Shaping a minibinder against D-aminoacyl-tRNA deacylase

A leucine lies exposed on a helix of bacterial D-aminoacyl-tRNA deacylase, a hydrophobic spot among arginines and acidic side chains. This surface is the target of a helical minibinder of 84 residues. All structures here are models, and each effect on binding comes from a computed score rather than a measurement.

Target sequence: MRVVIQRVRSARVDVEGHTVSSIDAGMLVLVGVARGDTDEDVSYIANKIAHLRVFNDDDGRLNASIMDSDGEVLLVSQFTLLADTRRGRRPSFGSAEAPDIAALRVESLKRALVAFGIRVRSGQFQANMDVALVNCGPVTIVIDSKEKEQPRRQKTSSFSDEVA

Starting binder: DNIYKILELAFRRDYSLLKEAFKENGKFDFDEVLKAFKKIAKSKDSSEDEKDAVFFLGAFLLDRLDLTDSQKKEIIKVKKAIIQ

The two are predicted to dock like this:
């Protein structure tokens, strides 16, 4: 599962000229579901989103999470995040999950974020969506759940703030 | 096995205990589990927490168990009904 996280002052999704979903301050999260993703990948991504320190504290440092800022998440399915551009001029999406299964997986991510107490809004799956946002910072972060299977290069401290 | 105990584990996202409960694919009664899923998904009296637990447990079964295509279809149908 690959996500692009953008810190926003506002974001919305329009379908056929109508706003179907909007948030004020928070995160826009674009989600690409890969073939072979499980709800363990969903849990990894949800935990990263919930604890990611990309909001400013009182000192202006990136030291607050979405939960600390009381912001909302706007969740938008975007299978094109899984584009393979290495072959030919046209991108290929062979690693992208089938649409019906991808929709259920995005719903799993929404439910996992709500379980953290995060307010989550979503776009319309399989619709042509116009996504409008004001990236605040800018702050843009890419996370791929495949990294849960790889050792980190830097060791974390021995403090008990490690997340399982 | 007690489906309500398993649904409590699913509500908490307790992967380790769910994996232990299902480590032998042939030891659970799929038809009884599916019957409970259908009842919760279609009931007006079921809580959002119960529906969430069914949605998650359905995904866990699809991801972890060697289900038949018919069994997979039934679980997917239940999950779609919950989000409608």
């Amino acid at each position: 599962m690959r996500v692009v996280i953008q810190r926003v002052r506002s974001a919305r999704v329009d379908v056929e000229g109508h706003t179907v979903s909007s948030i004020d301050a928070g995160m826009l999260v674009l989600v690409g579901v890969a073939r072979g993703d499980t709800d363990e990948d969903v849990s990894y991504i949800a935990n990263k989103i919930a604890h990611l320190r990309v909001f400013n504290d009182d000192d202006g440092r990136l030291n607050a999470s979405i939960m600390d800022s009381d912001g909302e998440v706007l969740l938008v399915s975007q299978f094109t995040l899984l584009a393979d551009t290495r072959r030919g001029r046209r991108p290929s999406f062979g690693s992208a999950e089938a649409p019906d299964i991808a929709a259920l997986r995005v719903e799993s991510l929404k439910r996992a974020l709500v379980a953290f107490g995060i307010r989550v809004r979503s776009g319309q799956f399989q619709a042509n969506m116009d996504v409008a946002l004001v990236n605040c910072g800018p702050v843009t972060i890419v996370i791929d759940s495949k990294e849960k299977e790889q050792p980190r290069r830097q060791k974390t401290s021995s403090f008990s703030d490690e997340v399982a | 096995d007690n489906i309500y105990k398993i649904l409590e584990l699913a509500f908490r996202r307790d992967y380790s205990l769910l994996k232990e409960a299902f480590k032998e694919n042939g030891k659970f009664d799929f038809d009884e589990v599916l019957k409970a899923f259908k009842k919760i998904a279609k009931s007006k009296d079921s809580s959002e927490d119960e529906k969430d637990a069914v949605f998650f447990l359905g995904a866990f079964l699809l991801d972890r168990l060697d289900l038949t295509d018919s069994q997979k279809k039934e679980i997917i149908k239940v999950k779609k009904a919950i989000i409608q």

The leucine is target Leu104, which shares its helix with Arg105 and Arg111, while a neighboring helix presents Asp39 and Glu40. The binder meets them mainly with helices 2, 4 and 5. Each design mutates the best binder so far, called the parent, and is compared with it.

The first design is Asp63Glu/Lys80Gly/Ile83Arg. Binder Asp63, on helix 4, forms a salt bridge with target Arg105 and a hydrogen bond to the Asp39 backbone; on helix 5, Lys80 pairs with target Asp100 and Ile83 rests against Glu107. The design is far inferior by the score. No reliable pose emerges, and the three mutations cannot be judged separately.

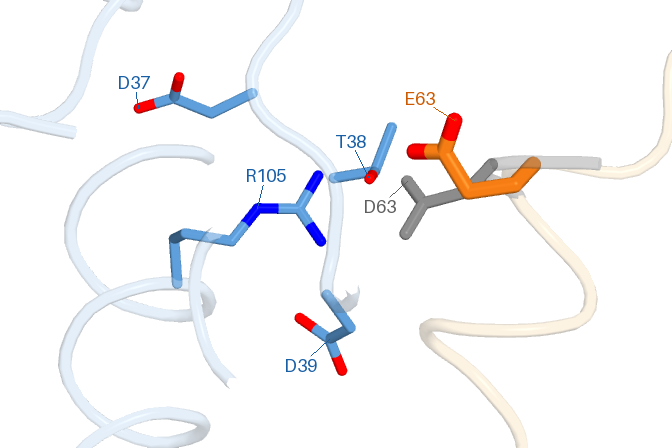
Asp63Glu overlaid on the parent's pose, with the old side chain gray, the new one orange, and target Thr38, Asp39 and Arg105 blue. Only one of the repeated predictions is pictured each time, with dashes for its possible hydrogen bonds; the text follows the consensus of the predictions, so the two can differ.

Tyr15Phe removes the hydroxyl from a helix 2 residue lying against target Asp39 and Glu40. This is predicted to destabilize the complex greatly. The binder's placement becomes uncertain, and the contacts do not explain why.

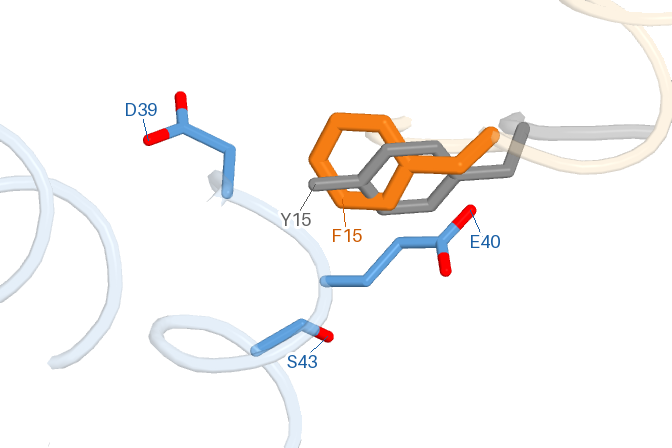
Tyr15Phe beside target Asp39, Glu40 and Ser43.

Arg13Tyr/Phe56Asn changes a loop arginine that grazes target Arg111 and Ala112 and a helix 4 phenylalanine that grazes Asp39. The pair is computed to be strongly unfavorable. With no dependable pose, it is unclear why such marginal residues matter.

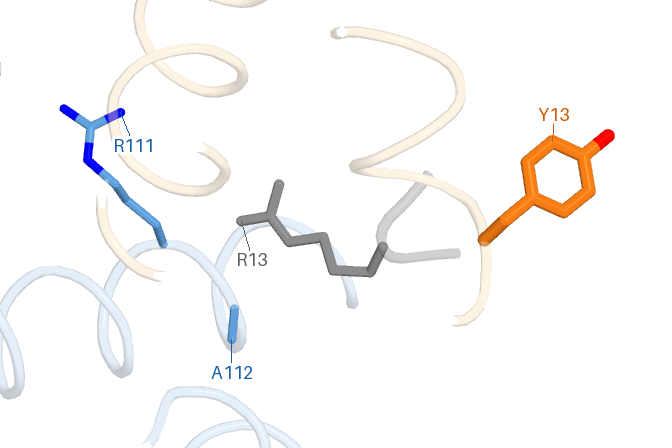
Arg13Tyr overlaid on the parent's pose, near target Arg111 and Ala112.

Phe55Glu replaces a helix 4 ring seated among target Leu104, Glu107, Ser108 and Arg111. It is predicted to be severely damaging. The model finds no clear pose, probably because a broad packing surface gives way to a negative charge near target Glu107.

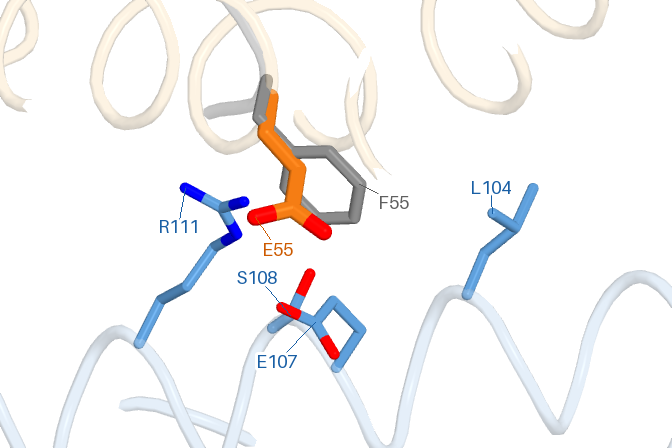
Phe55Glu overlaid on the parent's pose, among target Leu104, Glu107, Ser108 and Arg111.

Asp52Glu/Ile76Val/Lys79Gln alters a helix 4 salt bridge to target Arg111 and two helix 5 residues: Ile76, which lies against target Ile101 and Leu104, and Lys79, which skims Leu104 and Ser108. The design underperforms badly in silico. Modest as the mutations look, together they leave no trustworthy pose.

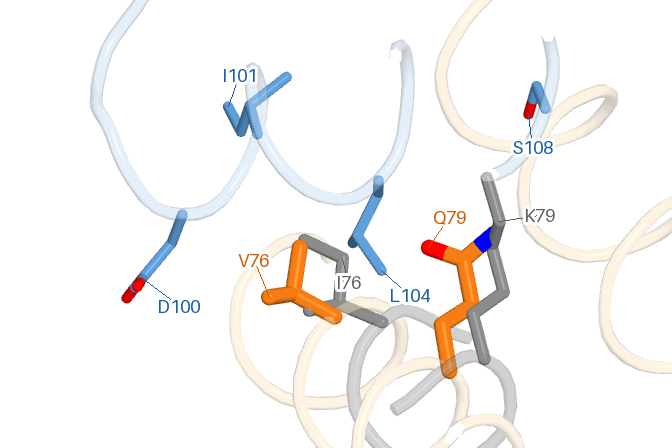
Ile76Val/Lys79Gln with target Asp100, Ile101, Leu104 and Ser108.

Ala59Met enlarges a helix 4 residue that scarcely reaches target Asp39 and Arg105. It is predicted to be tolerated, with no clear gain, and the parent stays. The methionine contacts both residues and target Leu104, so added contact alone need not help.

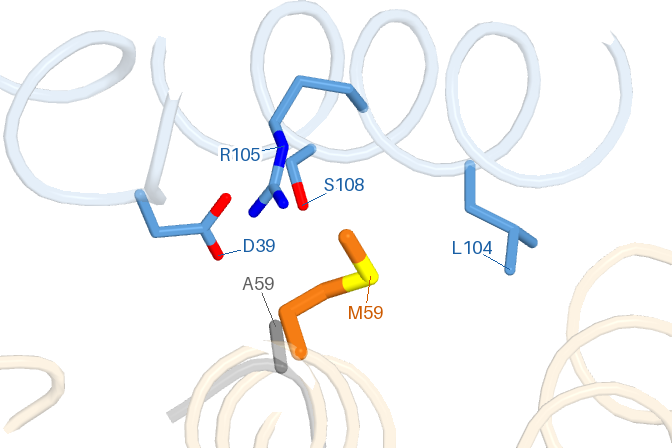
Ala59Met with target Asp39, Leu104, Arg105 and Ser108.

Glu24Lys/Ala59Met/Lys80Gln combines that methionine with a charge reversal in a loop lacking steady target contact and a neutral replacement for the partner of target Asp100. The score places it far below the parent. Its pose is unresolved; since Met59 alone is tolerated, suspicion falls on the other two mutations.

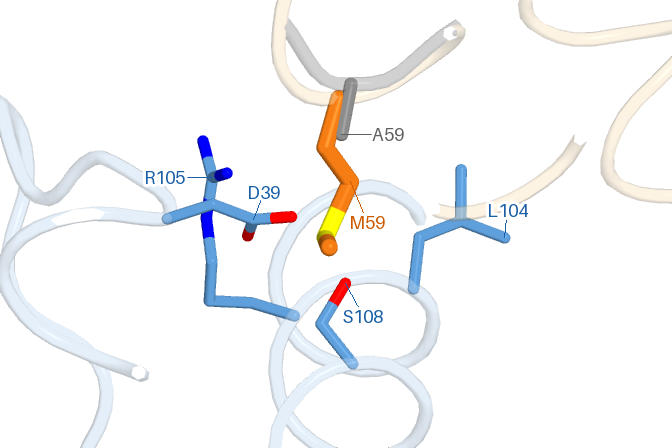
Ala59Met overlaid on the parent's pose, near target Asp39, Leu104 and Arg105.

Ala59Met/Lys79Leu instead pairs the methionine with replacement of the lysine skimming target Leu104 and Ser108. This is computed to be favorable and becomes the parent. Both new side chains press on target Leu104, and Met59 also meets Arg105. Leu79 appears to make the difference, at least alongside Met59, plausibly by covering the exposed leucine with hydrocarbon.

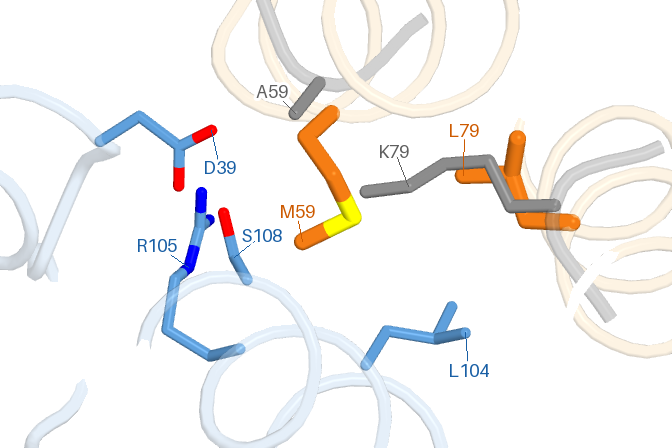
Ala59Met/Lys79Leu with target Asp39, Leu104, Arg105 and Ser108.

Tyr15Phe is now made in this parent, where the tyrosine still touches target Asp39 and Glu40. It is neutral by the score and is not kept. Phe15 makes no steady contact. The contrast with its earlier result shows how much a mutation's effect can depend on its background.

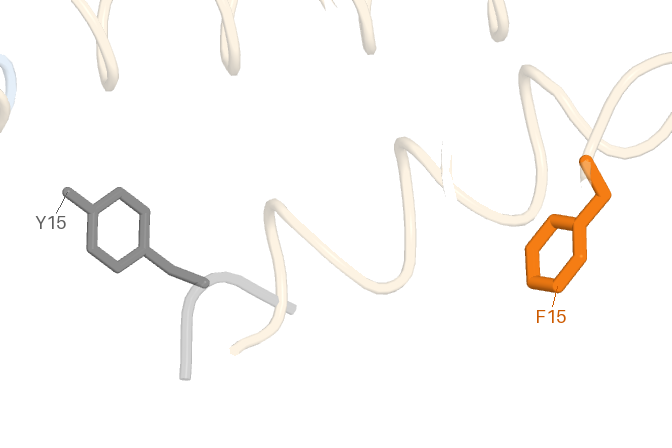
Tyr15Phe with the parent overlaid on the new pose and no target residue near enough to draw.

Tyr15Phe/Asn25Met/Lys80Leu repeats that mutation, changes a loop residue without steady target contact, and removes the salt bridge to target Asp100. The design outperforms the parent in silico, and all three mutations carry forward. Leu80 lies against target Asp100 and Leu104, and Phe15 against Asp39, Glu40 and Ser43. Binder Met59 now reaches target Asp39, while Met25 stays unengaged. Further burial of target Leu104 is a plausible cause, though no design isolates it.

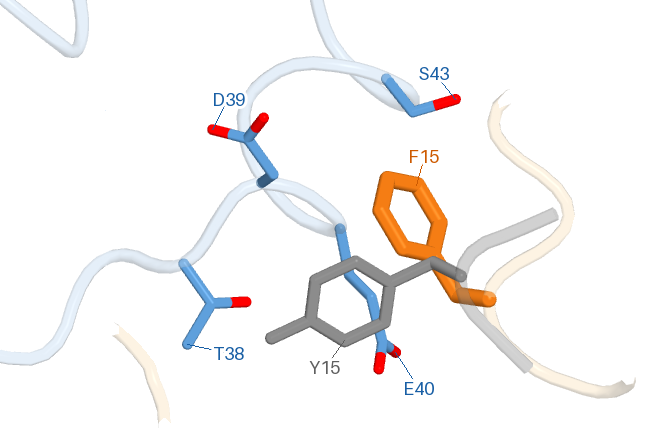
Tyr15Phe with target Thr38, Asp39, Glu40 and Ser43.

Leu17Ala/Lys27Asp/Phe56Asn changes two noncontacting residues on helices 2 and 3, plus Phe56, which now leans on target Arg111. The result is inferior by the score. Asn56 only brushes target Asp39, and binder Met59 and Asp63 lose their packing and hydrogen bond, respectively, to that residue. Loss of the ring may be responsible, but so may changes within the binder's fold.

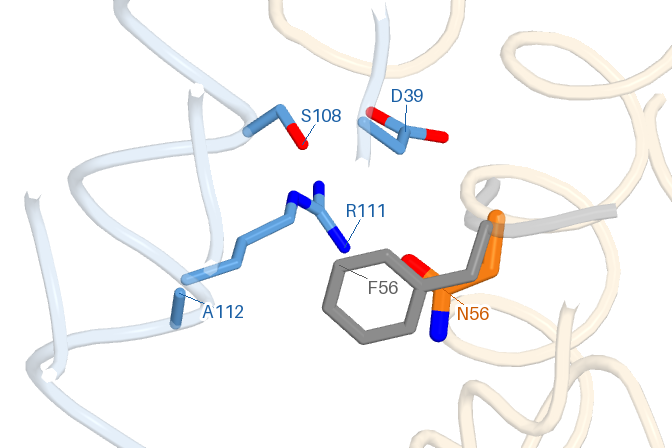
Phe56Asn with target Asp39, Ser108, Arg111 and Ala112.

Asp52Thr puts a small neutral residue in place of the acid paired with target Arg111. It is predicted to stabilize the complex and is kept. Threonine both hydrogen bonds to the arginine and packs against it, while binder Arg13 gains contacts with target Asp39 and Ser43. A hydroxyl and a methyl may suit this spot better than a carboxylate, which is costly to strip of water.

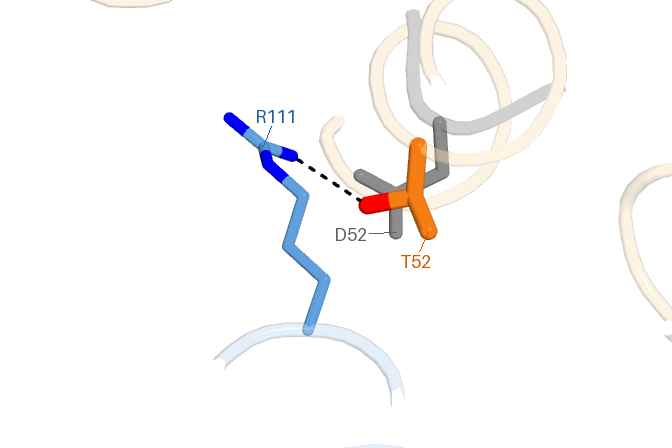
Asp52Thr beside target Arg111.

Arg13Gly/Thr52Gln/Phe56Asn changes two partners of target Arg111 along with binder Arg13, which now forms a salt bridge with target Asp39, hydrogen bonds to its backbone and to Ser43 and Ser108, and touches Ala112. The combination is computed to be highly unfavorable. Gly13 and Asn56 lose steady contact, and Gln52 hardly reaches target Arg111. New salt bridges from binder Arg64 to target Asp39 and Glu40 evidently fail to compensate.

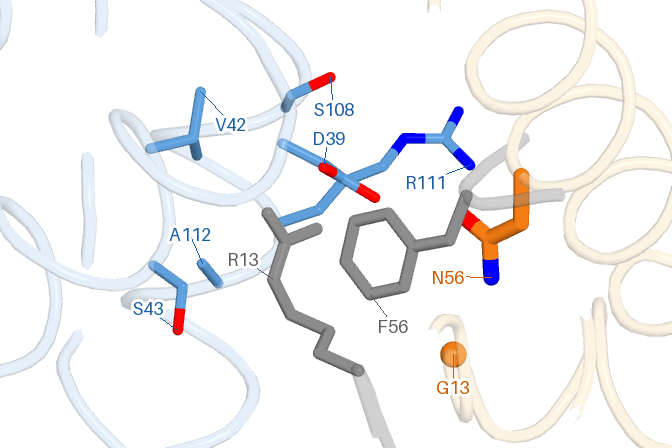
Arg13Gly/Phe56Asn with target Asp39, Ser43, Ser108, Arg111 and Ala112.

Phe56Ala/Leu62Glu/Asp63Arg reworks helix 4 at the ring on target Arg111, a leucine grazing Leu104, and the acid paired with Arg105. It is predicted to be very damaging. Glu62 takes over the bridge to target Arg105 and Arg63 pairs with Asp39, but Ala56 makes no steady contact and binder Arg13 loses its hold on target Asp39. The new charge pairs seem a poor exchange for the existing network.

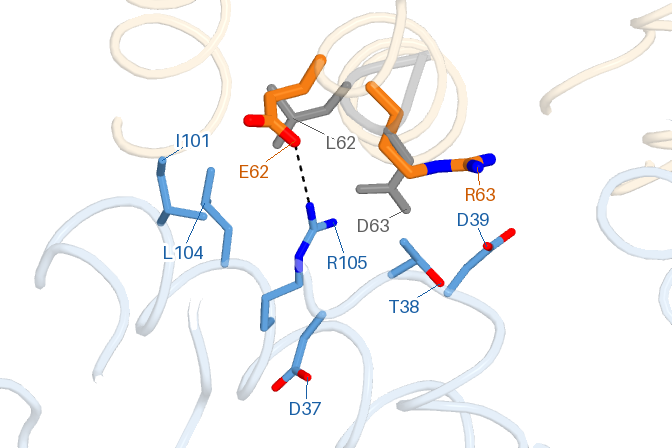
Leu62Glu/Asp63Arg with target Thr38, Asp39, Leu104 and Arg105.

Phe15Ala/Phe56Asp/Leu62Lys replaces the ring on target Asp39 and Glu40, the ring on Arg111, and the leucine near Leu104. It underperforms by a wide margin in silico. Ala15 loses contact, Asp56 only skims target Arg111, and binder Arg13 again releases target Asp39. Lys62 sits close to target Arg105, so repulsion probably adds to the lost packing.

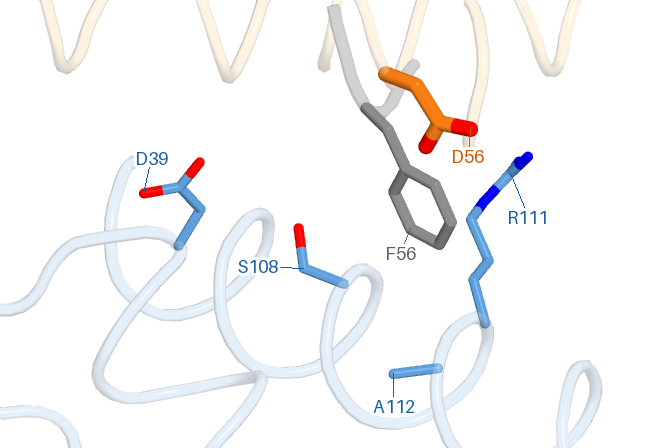
Phe56Asp with target Asp39, Ser108, Arg111 and Ala112.

Leu79Tyr exchanges a leucine resting on target Leu104 for an aromatic residue. A large destabilization is predicted. Tyrosine still touches that leucine, but binder Arg13 lets go of target Asp39 as binder Arg64 engages Asp39 and Glu40. These distant changes suggest that the bulkier ring shifts the whole binder.

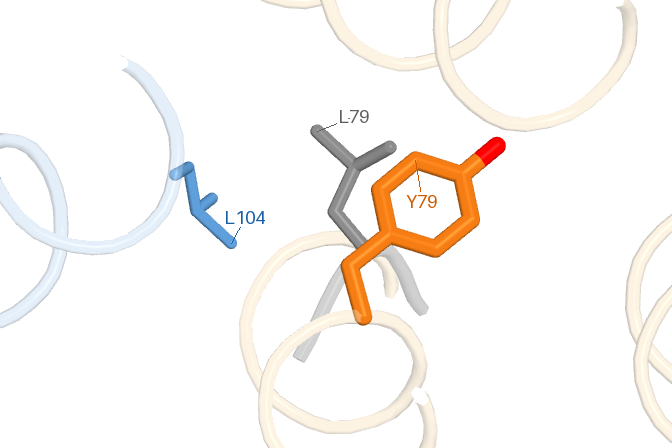
Leu79Tyr beside target Leu104.

Arg13Gly/Phe56Asn/Leu67Val removes the arginine on target Asp39 and the ring on Arg111, and shortens a noncontacting loop residue. By the score it is greatly inferior. None of the new residues holds a steady contact. Binder Phe15 and Lys19 also lose target Glu40, and Thr52 loses its hydrogen bond, suggesting a general loosening.

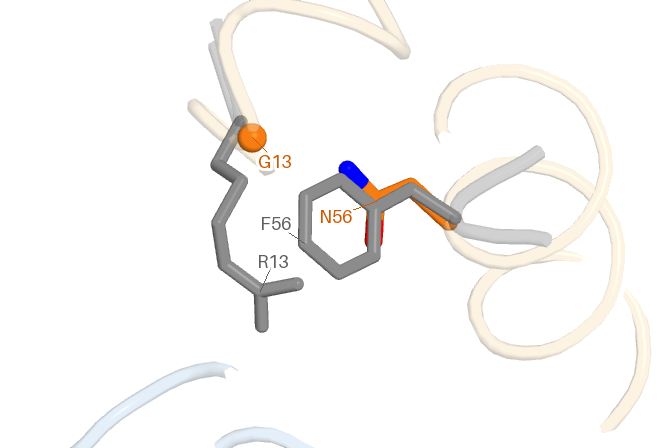
Arg13Gly/Phe56Asn with the parent overlaid on the new pose and no target residue near enough to draw.

The best design is therefore Tyr15Phe/Asn25Met/Asp52Thr/Ala59Met/Lys79Leu/Lys80Leu, far superior to the start by the score and with a confidently predicted interface.

Final binder: DNIYKILELAFRRDFSLLKEAFKEMGKFDFDEVLKAFKKIAKSKDSSEDEKTAVFFLGMFLLDRLDLTDSQKKEIIKVLLAIIQ

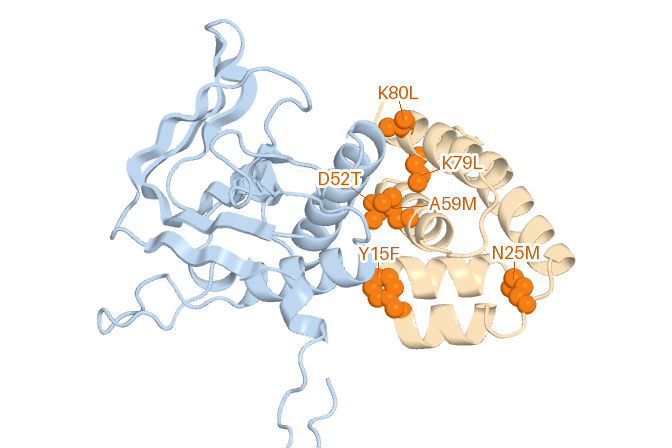
The final complex, with the target pale blue, the binder pale orange, and side chains that differ from the start as orange spheres.

For this target, the predictions favor a hydrophobic cover over Leu104, made of a ring at binder position 55 and nonaromatic side chains at 59, 79 and 80, flanked by Ile76 and Ile83. At target Arg111 they favor a small hydroxyl residue at binder position 52 and the rings at 55 and 56, although Phe56 is never mutated alone. The polar edge is served by binder Arg13 on target Asp39, Phe15 and Lys19 on Glu40, and Asp63 linking Arg105 to the Asp39 backbone. The predictions argue against an acid at 55 and a bulky ring at 79 and, less directly, against removing Arg13 or Phe56 or rearranging charge at 62 and 63. An added salt bridge appears to be worth little when packing and hydrogen bonds are lost along with it.